# Sequential variants of a minibinder against an MmcQ/YjbR family DNA-binding protein

The target was an MmcQ/YjbR family DNA-binding protein.

Target sequence: MTLFDRKTFDRVLGEWPGVRFVDQWDSHVAKVGDKVFAVLGEREDWRLVVKCSEESFEILTSLEGIAQAPYFAKRKWISIGDHSPLEQEELEHYVRRSYELVAAGLTKKLRGELGIVIDNAPRL

Starting binder sequence: RFSEYRARYFMLYMAIEDLFEEEENVSENEIFDRMYEFYEDNGVDEDEFFDFLEDLAETLAEKGYASPALQAAIARAKEAIEEEAAQ

Predicted starting complex, target first:
Amino acid sequence: MTLFDRKTFDRVLGEWPGVRFVDQWDSHVAKVGDKVFAVLGEREDWRLVVKCSEESFEILTSLEGIAQAPYFAKRKWISIGDHSPLEQEELEHYVRRSYELVAAGLTKKLRGELGIVIDNAPRL
Amino acid sequence: RFSEYRARYFMLYMAIEDLFEEEENVSENEIFDRMYEFYEDNGVDEDEFFDFLEDLAETLAEKGYASPALQAAIARAKEAIEEEAAQ
């Protein structure tokens, strides 16, 4: 079972501080605070949509089944499809990174209220 | 299929929201370009798309992203789409 399975998606992400889920426009959406950090879809080319670093963007979009998310010109959001070579551990890594990147954009006050602690060390 | 278009609508919403989250002064042209590209690429119903744009603006306003640039982009997209339909 991978993060493409809704129950696995909710179980893994739901343990992270400040995470909640909502269905919007037939998409299953994970938010930290009021900001989206991951979208679970049913399209084979959009099974998972996440934010990534500029460095990861260049690496990941070179892989089969991974592309820049539609309409995000000049932005570092990717779509991950069924044909992607990423295994469960890698999917979890990149979803966790998206959570960290988006949570870093919240105010310090809100992160404190939600119990979010983010490691400041740069990483992929 | 109807669910196919709803996922694309949400993607457009996210892309526009991202502009407001990342830029201090969001460009009307960048907003318009995303809206018009979506409409041209997906062949969606005009009235359905206009309803979506109004819902998008309301949602962004609730998050503090109300903007003259957003309103201008919406008005411009509606006008461009209506002119195209009249041809």

Structures and binding outcomes alike were computed here; none was measured in a laboratory.

## 1. Ala15Ile

The first variant replaced Ala15, on the binder's first helix, with isoleucine. In the baseline, which was the starting design, this small residue packed against the target's Tyr71 and Phe72. For this binder, Ala15Ile was predicted to hinder binding, and by a large margin, so the starting design stayed the baseline. No reliable placement emerged for Ile15, so its contacts could not be read. A likely reason is size: the bulkier side chain may not have fitted where alanine sat close to two aromatic rings.

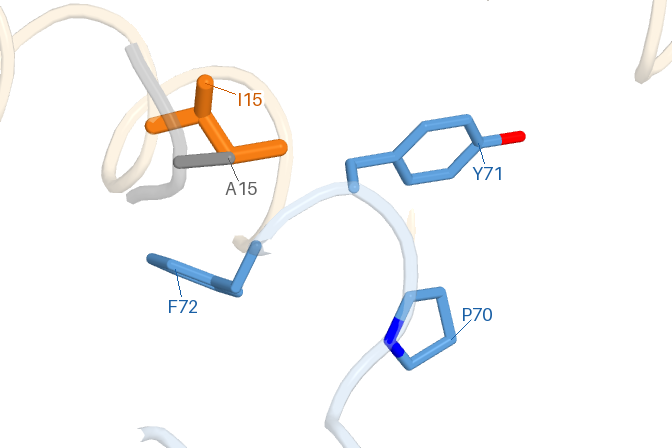
Close-up of Ala15Ile, with the old side chain in gray, the new one in orange and target residues Pro70, Tyr71 and Phe72 in blue. Throughout, dashed lines are the polar contacts of just the one model drawn; the text follows the consensus of the predictions, so the two can differ.

## 2. Arg34Phe and Phe52Leu

Two changes were made together. Arg34, on the second helix, hydrogen-bonded through its side chain to the target's backbone at Tyr71 and packed on Ala73. Phe52, on the third helix, packed on the target's Trp25. Seemingly, the double variant's predicted affinity for the target was lower than that of the baseline, which was kept. Phe34 packed on Tyr71 but could not replace the arginine's hydrogen bond, while Leu52 only grazed Trp25. Either loss may have contributed, and the pair does not separate them.

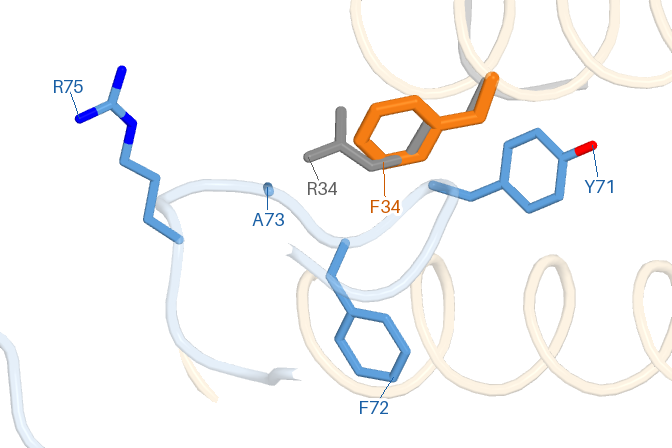
Close-up of Arg34Phe beside target residues Tyr71, Phe72, Ala73 and Arg75.

## 3. Phe10Ile

Phe10, on the first helix, lay against the target's Gln24, Trp25, Ser27, Val29 and Val39. This variant exchanged its aromatic ring for a branched aliphatic side chain. It was Phe10Ile whose consequences for binding were modelled here: binding held at about the same level, and the baseline was not replaced. Ile10 still packed on Trp25, Ser27 and Val29. Its retained hydrophobic character probably preserved enough of the contact, even though Glu22 lost a salt bridge with the target's Lys51.

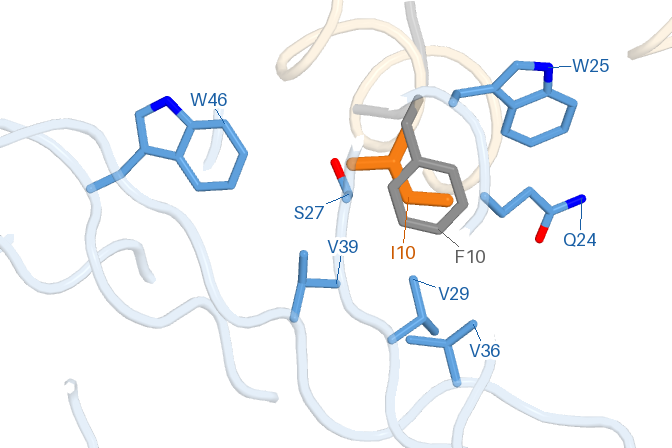
Close-up of Phe10Ile with target residues Gln24, Trp25, Ser27, Val29, Val36, Val39 and Trp46.

## 4. Met11Trp

Met11, one position along the same helix, packed on four target residues: Trp46, Val49, Pro70 and Tyr71. The variant put tryptophan there, a much larger and more rigid side chain. If Met11Trp had gone ahead, the baseline would have been the better binder of the target, according to the prediction, and so it was retained. The position of Trp11 was too uncertain for its contacts to be described. Its bulk probably suited this already occupied surface less well than the slim, flexible methionine.

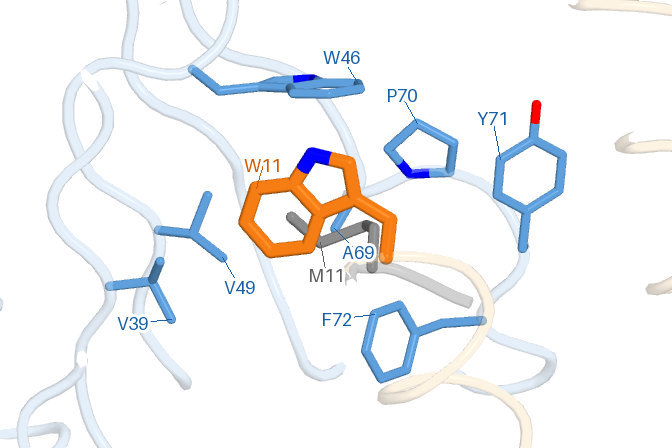
Close-up of Met11Trp near target residues Val39, Trp46, Val49, Ala69, Pro70, Tyr71 and Phe72.

## 5. Ser3Gln and Glu21Val

Ser3, in the binder's leading loop, had no lasting contact with the target. Glu21, on the first helix, packed along the target's Lys35. Both were changed at once, to glutamine and valine. In the Ser3Gln and Glu21Val variant, recognition of the target was predicted to be poorer, and the baseline stood. Gln3 also found no stable partner, and Val21 still packed on Lys35. One plausible reason is that valine removed a negative charge beside a positively charged lysine.

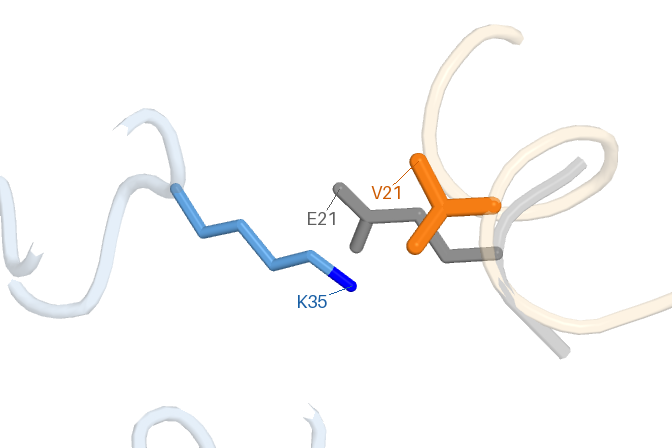
Close-up of Glu21Val and the target's Lys35.

## 6. Arg6Tyr and Arg34Lys

Arg6, in the leading loop, packed on the target's Trp25 and Asp26 and formed a salt bridge with Asp26. Arg34 made the Tyr71 backbone hydrogen bond and the Ala73 contact described above. This variant changed them to tyrosine and lysine. With both changes assessed, the binder was predicted to underperform the baseline, which remained in place. Tyr6 packed on Asp26 without the salt bridge, since tyrosine lacks arginine's positive charge. Lys34 kept the hydrogen bond but not the Ala73 packing. The separate contributions remained unknown.

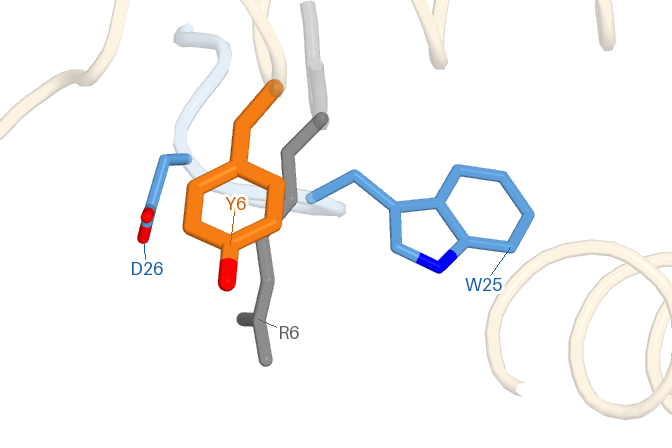
Close-up of Arg6Tyr with target residues Trp25 and Asp26.

## 7. Phe10Arg

Position 10 was revisited, this time with a long, charged side chain in place of the phenylalanine that packed on Gln24, Trp25, Ser27, Val29 and Val39 of the target. For this binder, Phe10Arg was predicted to hinder binding, and the baseline was unchanged. Arg10 touched only Trp25 and Ser27, losing both valines. Charge was probably a poor match for this largely hydrophobic patch. A new salt bridge between Glu30 and the target's Lys74 did not make up the difference.

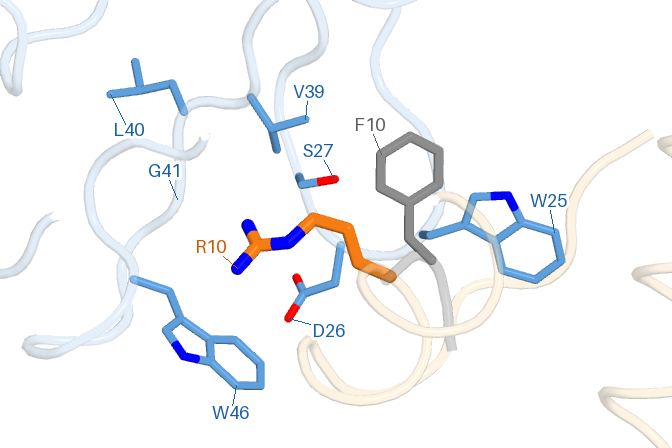
Close-up of Phe10Arg among target residues Trp25, Asp26, Ser27, Val39, Leu40, Gly41 and Trp46.

## 8. Glu4Lys

Glu4, in the leading loop, had no steady contact with the target. The variant reversed its charge by introducing lysine. Seemingly, the Glu4Lys variant's predicted affinity for the target was far higher than that of the baseline, and it became the new baseline. Lys4 made only a marginal contact with the target's Glu44, while nearby Arg8 gained a salt bridge with that same glutamate. Replacing a negative charge with a positive one near Glu44 may have helped, although so slight a contact does not fully explain so large an effect.

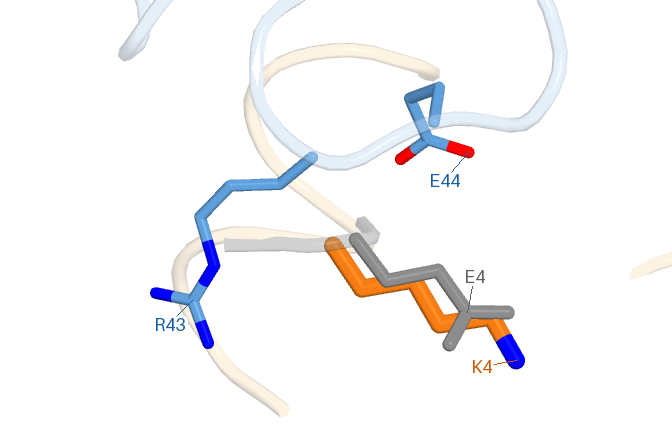
Close-up of Glu4Lys with target residues Arg43 and Glu44.

## 9. Ser3Glu and Asp18Val

In the new baseline, Ser3 made a faint contact with the target's Asp26, and Asp18, on the first helix, packed on Phe72 and hydrogen-bonded to Trp77. The next variant changed them to glutamate and valine. It was this pair whose consequences for binding were computed: binding improved, and the variant became the baseline. Glu3 had no steady contact, whereas Val18 packed on both Phe72 and Trp77. Valine's hydrophobic side chain probably suited those two aromatic residues, but the pairing leaves the credit unassigned.

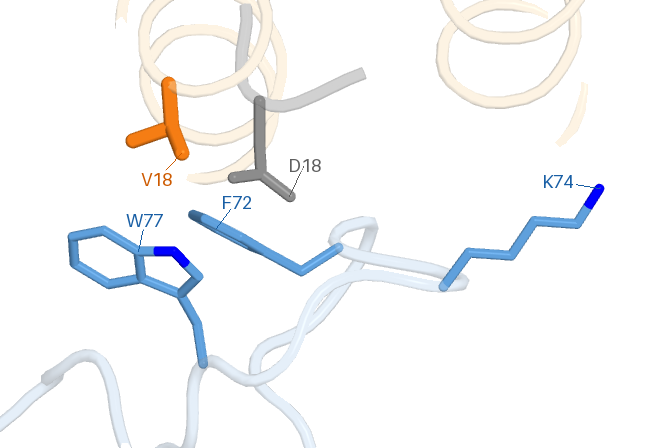
Close-up of Asp18Val with target residues Phe72, Lys74 and Trp77.

## 10. Ala15Val and Glu21Leu

Ala15 still packed on the target's Tyr71 and Phe72. Glu21 now held the target in several ways: its backbone hydrogen-bonded to Lys35, its side chain hydrogen-bonded to the backbone of Val36, and it packed on both residues. The variant introduced valine and leucine. If these changes had gone ahead, the baseline would have been much the better binder by prediction, so it was kept. Val15 retained both aromatic contacts, but Leu21 only packed on Lys35. Leucine cannot form the side-chain hydrogen bond, a likely part of the loss.

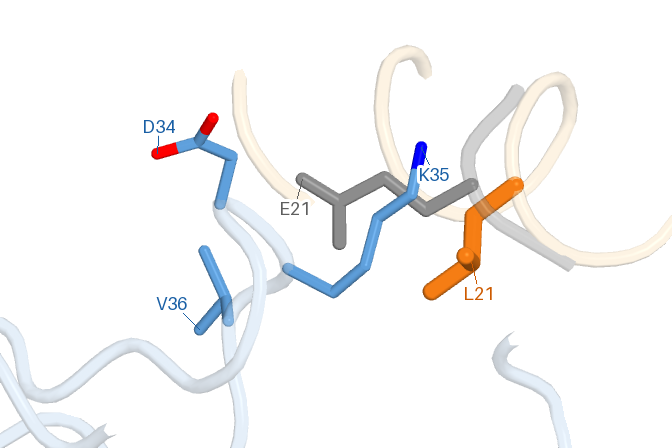
Close-up of Glu21Leu with target residues Asp34, Lys35 and Val36.

## 11. Phe10Leu and Glu23Arg

Phe10 packed on the target's Gln24, Trp25, Ser27 and Val29 in this baseline. Glu23, near the end of the first helix, packed on Arg75 and formed a salt bridge with it. The changes were to leucine and arginine. In this double variant, recognition of the target was predicted to be much poorer, and the baseline was retained. Leu10 kept only Gln24 and Trp25, and Arg23 sat close to the like-charged Arg75. Turning attraction into repulsion there was a plausible cause, though Phe10Leu may also have contributed.

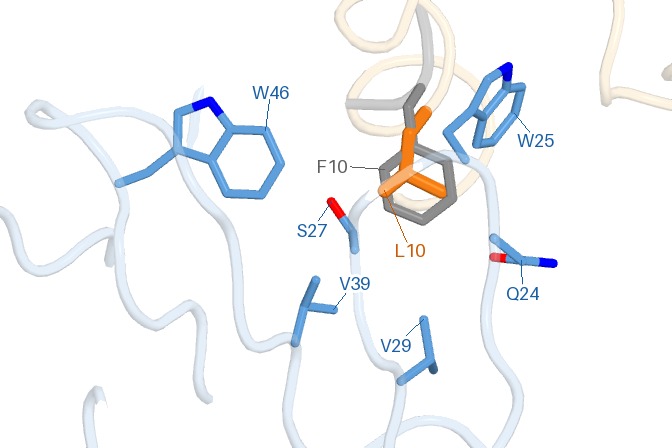
Close-up of Phe10Leu with target residues Gln24, Trp25, Ser27, Val29, Val39 and Trp46.

## 12. Phe10Ile, on the newer baseline

The isoleucine change was repeated alone on the improved design, where Phe10 packed on the target's Gln24, Trp25, Ser27 and Val29. With Phe10Ile assessed again, the binder was predicted to underperform the baseline, which did not change. Ile10 kept Gln24, Trp25 and Ser27, and exchanged Val29 for Trp46. Losing the aromatic ring may have cost more in this context, but the contacts do not show clearly why the same change had been nearly neutral before.

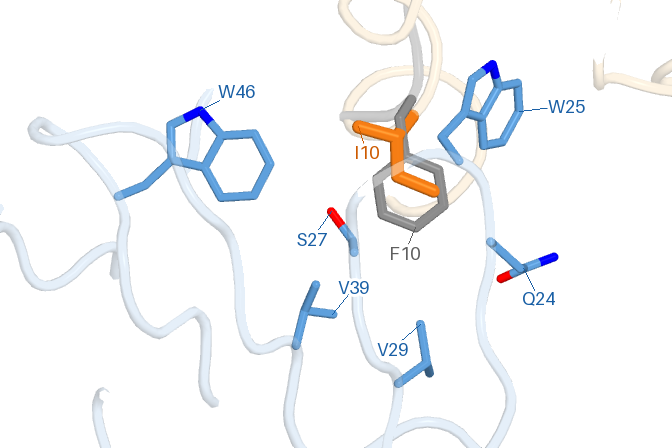
Close-up of Phe10Ile in the newer baseline, with target residues Gln24, Trp25, Ser27, Val29, Val39 and Trp46.

## 13. Val18Ile and Glu21Phe

Val18 packed on the target's Phe72 and Trp77, while Glu21 kept its hydrogen bonds at Lys35 and Val36. This variant enlarged the first to isoleucine and replaced the second with phenylalanine. For this binder, the two changes together were predicted to hinder binding strongly, and the baseline was kept. Ile18 held both aromatic contacts, but Phe21 packed only on Lys35. The missing hydrogen bonds at position 21 were a likely contributor, since phenylalanine's side chain cannot form the one to Val36.

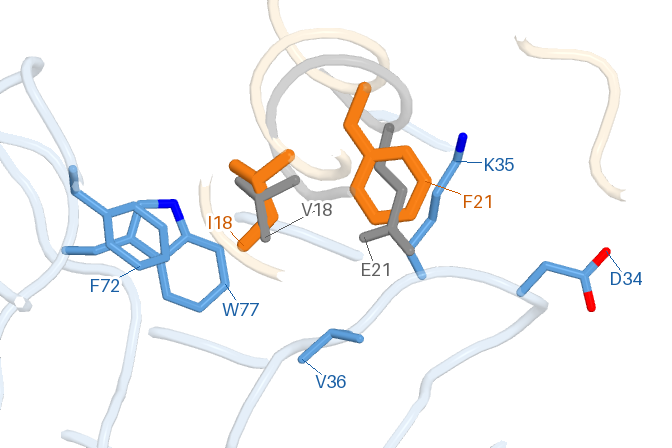
Close-up of Val18Ile and Glu21Phe with target residues Asp34, Lys35, Val36, Phe72 and Trp77.

## 14. Ala7Ser and Glu37Lys

Ala7, at the start of the first helix, packed on the target's Arg43, and Glu37, on the second helix, packed on Tyr71. They were changed to serine and lysine. Seemingly, this variant's predicted affinity for the target was about the same as that of the baseline, which was not replaced. Ser7 came only marginally near Asp26, while Lys37 still packed on Tyr71. Both positions may simply have been tolerant, although opposing effects could also have cancelled.

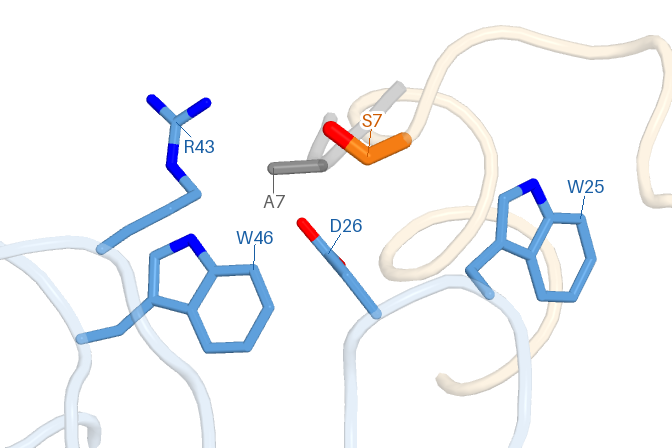
Close-up of Ala7Ser with target residues Trp25, Asp26, Arg43 and Trp46.

## 15. Phe10Thr and Arg34Ile

Phe10 held its place against Gln24, Trp25, Ser27 and Val29 of the target. Arg34's side chain hydrogen-bonded to the target's backbone at Tyr71 and Ala73 and packed on Tyr71 and Phe72, despite lying close to the like-charged Arg75. The variant introduced threonine and isoleucine. It was this pair whose consequences were modelled: binding worsened, and the baseline remained. Thr10 reached only Trp25, and Ile34 hardly met Tyr71. A smaller side chain at one site and a lost hydrogen-bonding group at the other could each have contributed.

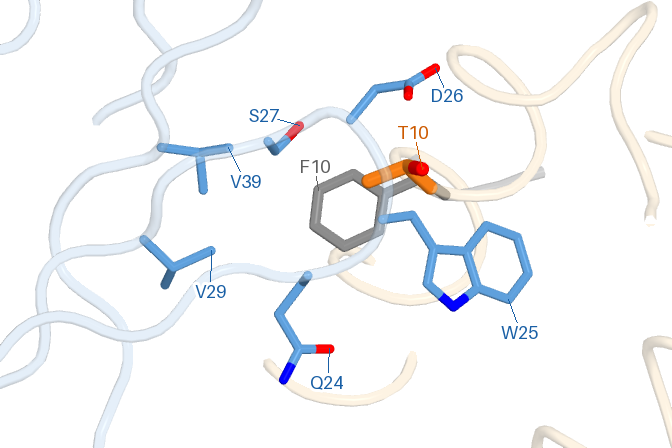
Close-up of Phe10Thr with target residues Gln24, Trp25, Asp26, Ser27, Val29 and Val39.

## 16. Phe2Leu and Arg6Ser

Phe2, in the leading loop, packed on the target's Trp25. Arg6 packed on Trp25 and Asp26 and formed a salt bridge with Asp26. The changes were to leucine and serine. If they went ahead, the baseline would be outperformed as a binder of the target, the prediction indicated, so this variant became the baseline. Leu2 still packed on Trp25, while Ser6 scarcely touched it. Glu3 now packed on Gln24 and Trp25 and hydrogen-bonded through its side chain to Trp25's backbone, which may have offset the lost salt bridge.

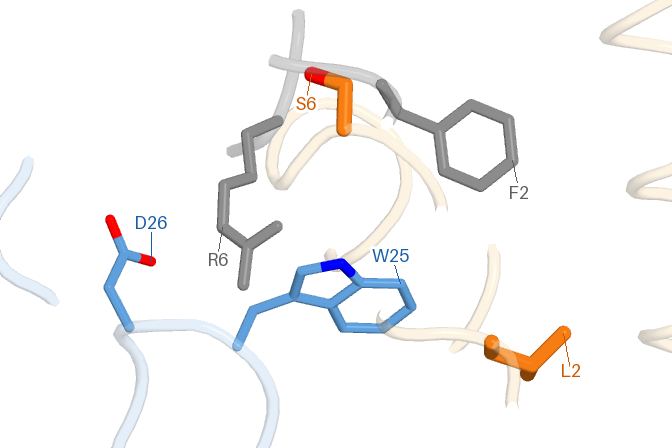
Close-up of Phe2Leu and Arg6Ser with target residues Trp25 and Asp26.

## The best design and what the target favored

The last variant was the best overall, with a large predicted improvement over the starting design. It carried Phe2Leu, Ser3Glu, Glu4Lys, Arg6Ser and Asp18Val.

Final binder sequence: RLEKYSARYFMLYMAIEVLFEEEENVSENEIFDRMYEFYEDNGVDEDEFFDFLEDLAETLAEKGYASPALQAAIARAKEAIEEEAAQ

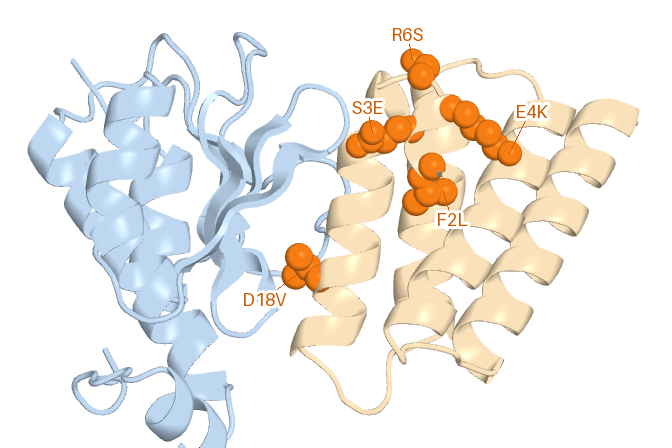
The whole final complex, with the target in pale blue, the binder in pale orange and the side chains that differ from the start as orange spheres.

The predictions favored a first helix with a hydrophobic face. At position 10, phenylalanine was never surpassed: isoleucine was neutral once and worse once, arginine was worse, and leucine and threonine appeared only in weaker pairs. Position 11 favored methionine over bulky tryptophan. Position 15 favored alanine; isoleucine alone was much worse, and valine failed to help in a pair. Valine at 18 suited the target's Phe72 and Trp77, though it arrived alongside another change.

Polar and charged residues mattered around that face. Glutamate at 21 was the safest choice beside the target's Lys35 and Val36, since valine, leucine and phenylalanine all accompanied losses, always in pairs. Glutamate at 23 suited Arg75, and reversing its charge was best avoided. Arginine at 34 was favored for its hydrogen bonds to the target's backbone; phenylalanine, lysine and isoleucine all fell short, again in pairs.

In the leading loop, lysine at 4 had the clearest support, having been tested alone with a large predicted gain. Leucine at 2, glutamate at 3 and serine at 6 belonged to successful pairs, so their individual value remained uncertain. The salt bridge from Arg6 to Asp26 was evidently dispensable in the final context. Positions 7 and 37 appeared tolerant. Overall, the predictions favored hydrophobic side chains of fitting size against the target's aromatic residues and acidic ones near its lysines and Arg75, and disfavored excess bulk, charge within the hydrophobic patch and the loss of hydrogen bonds to the target's backbone.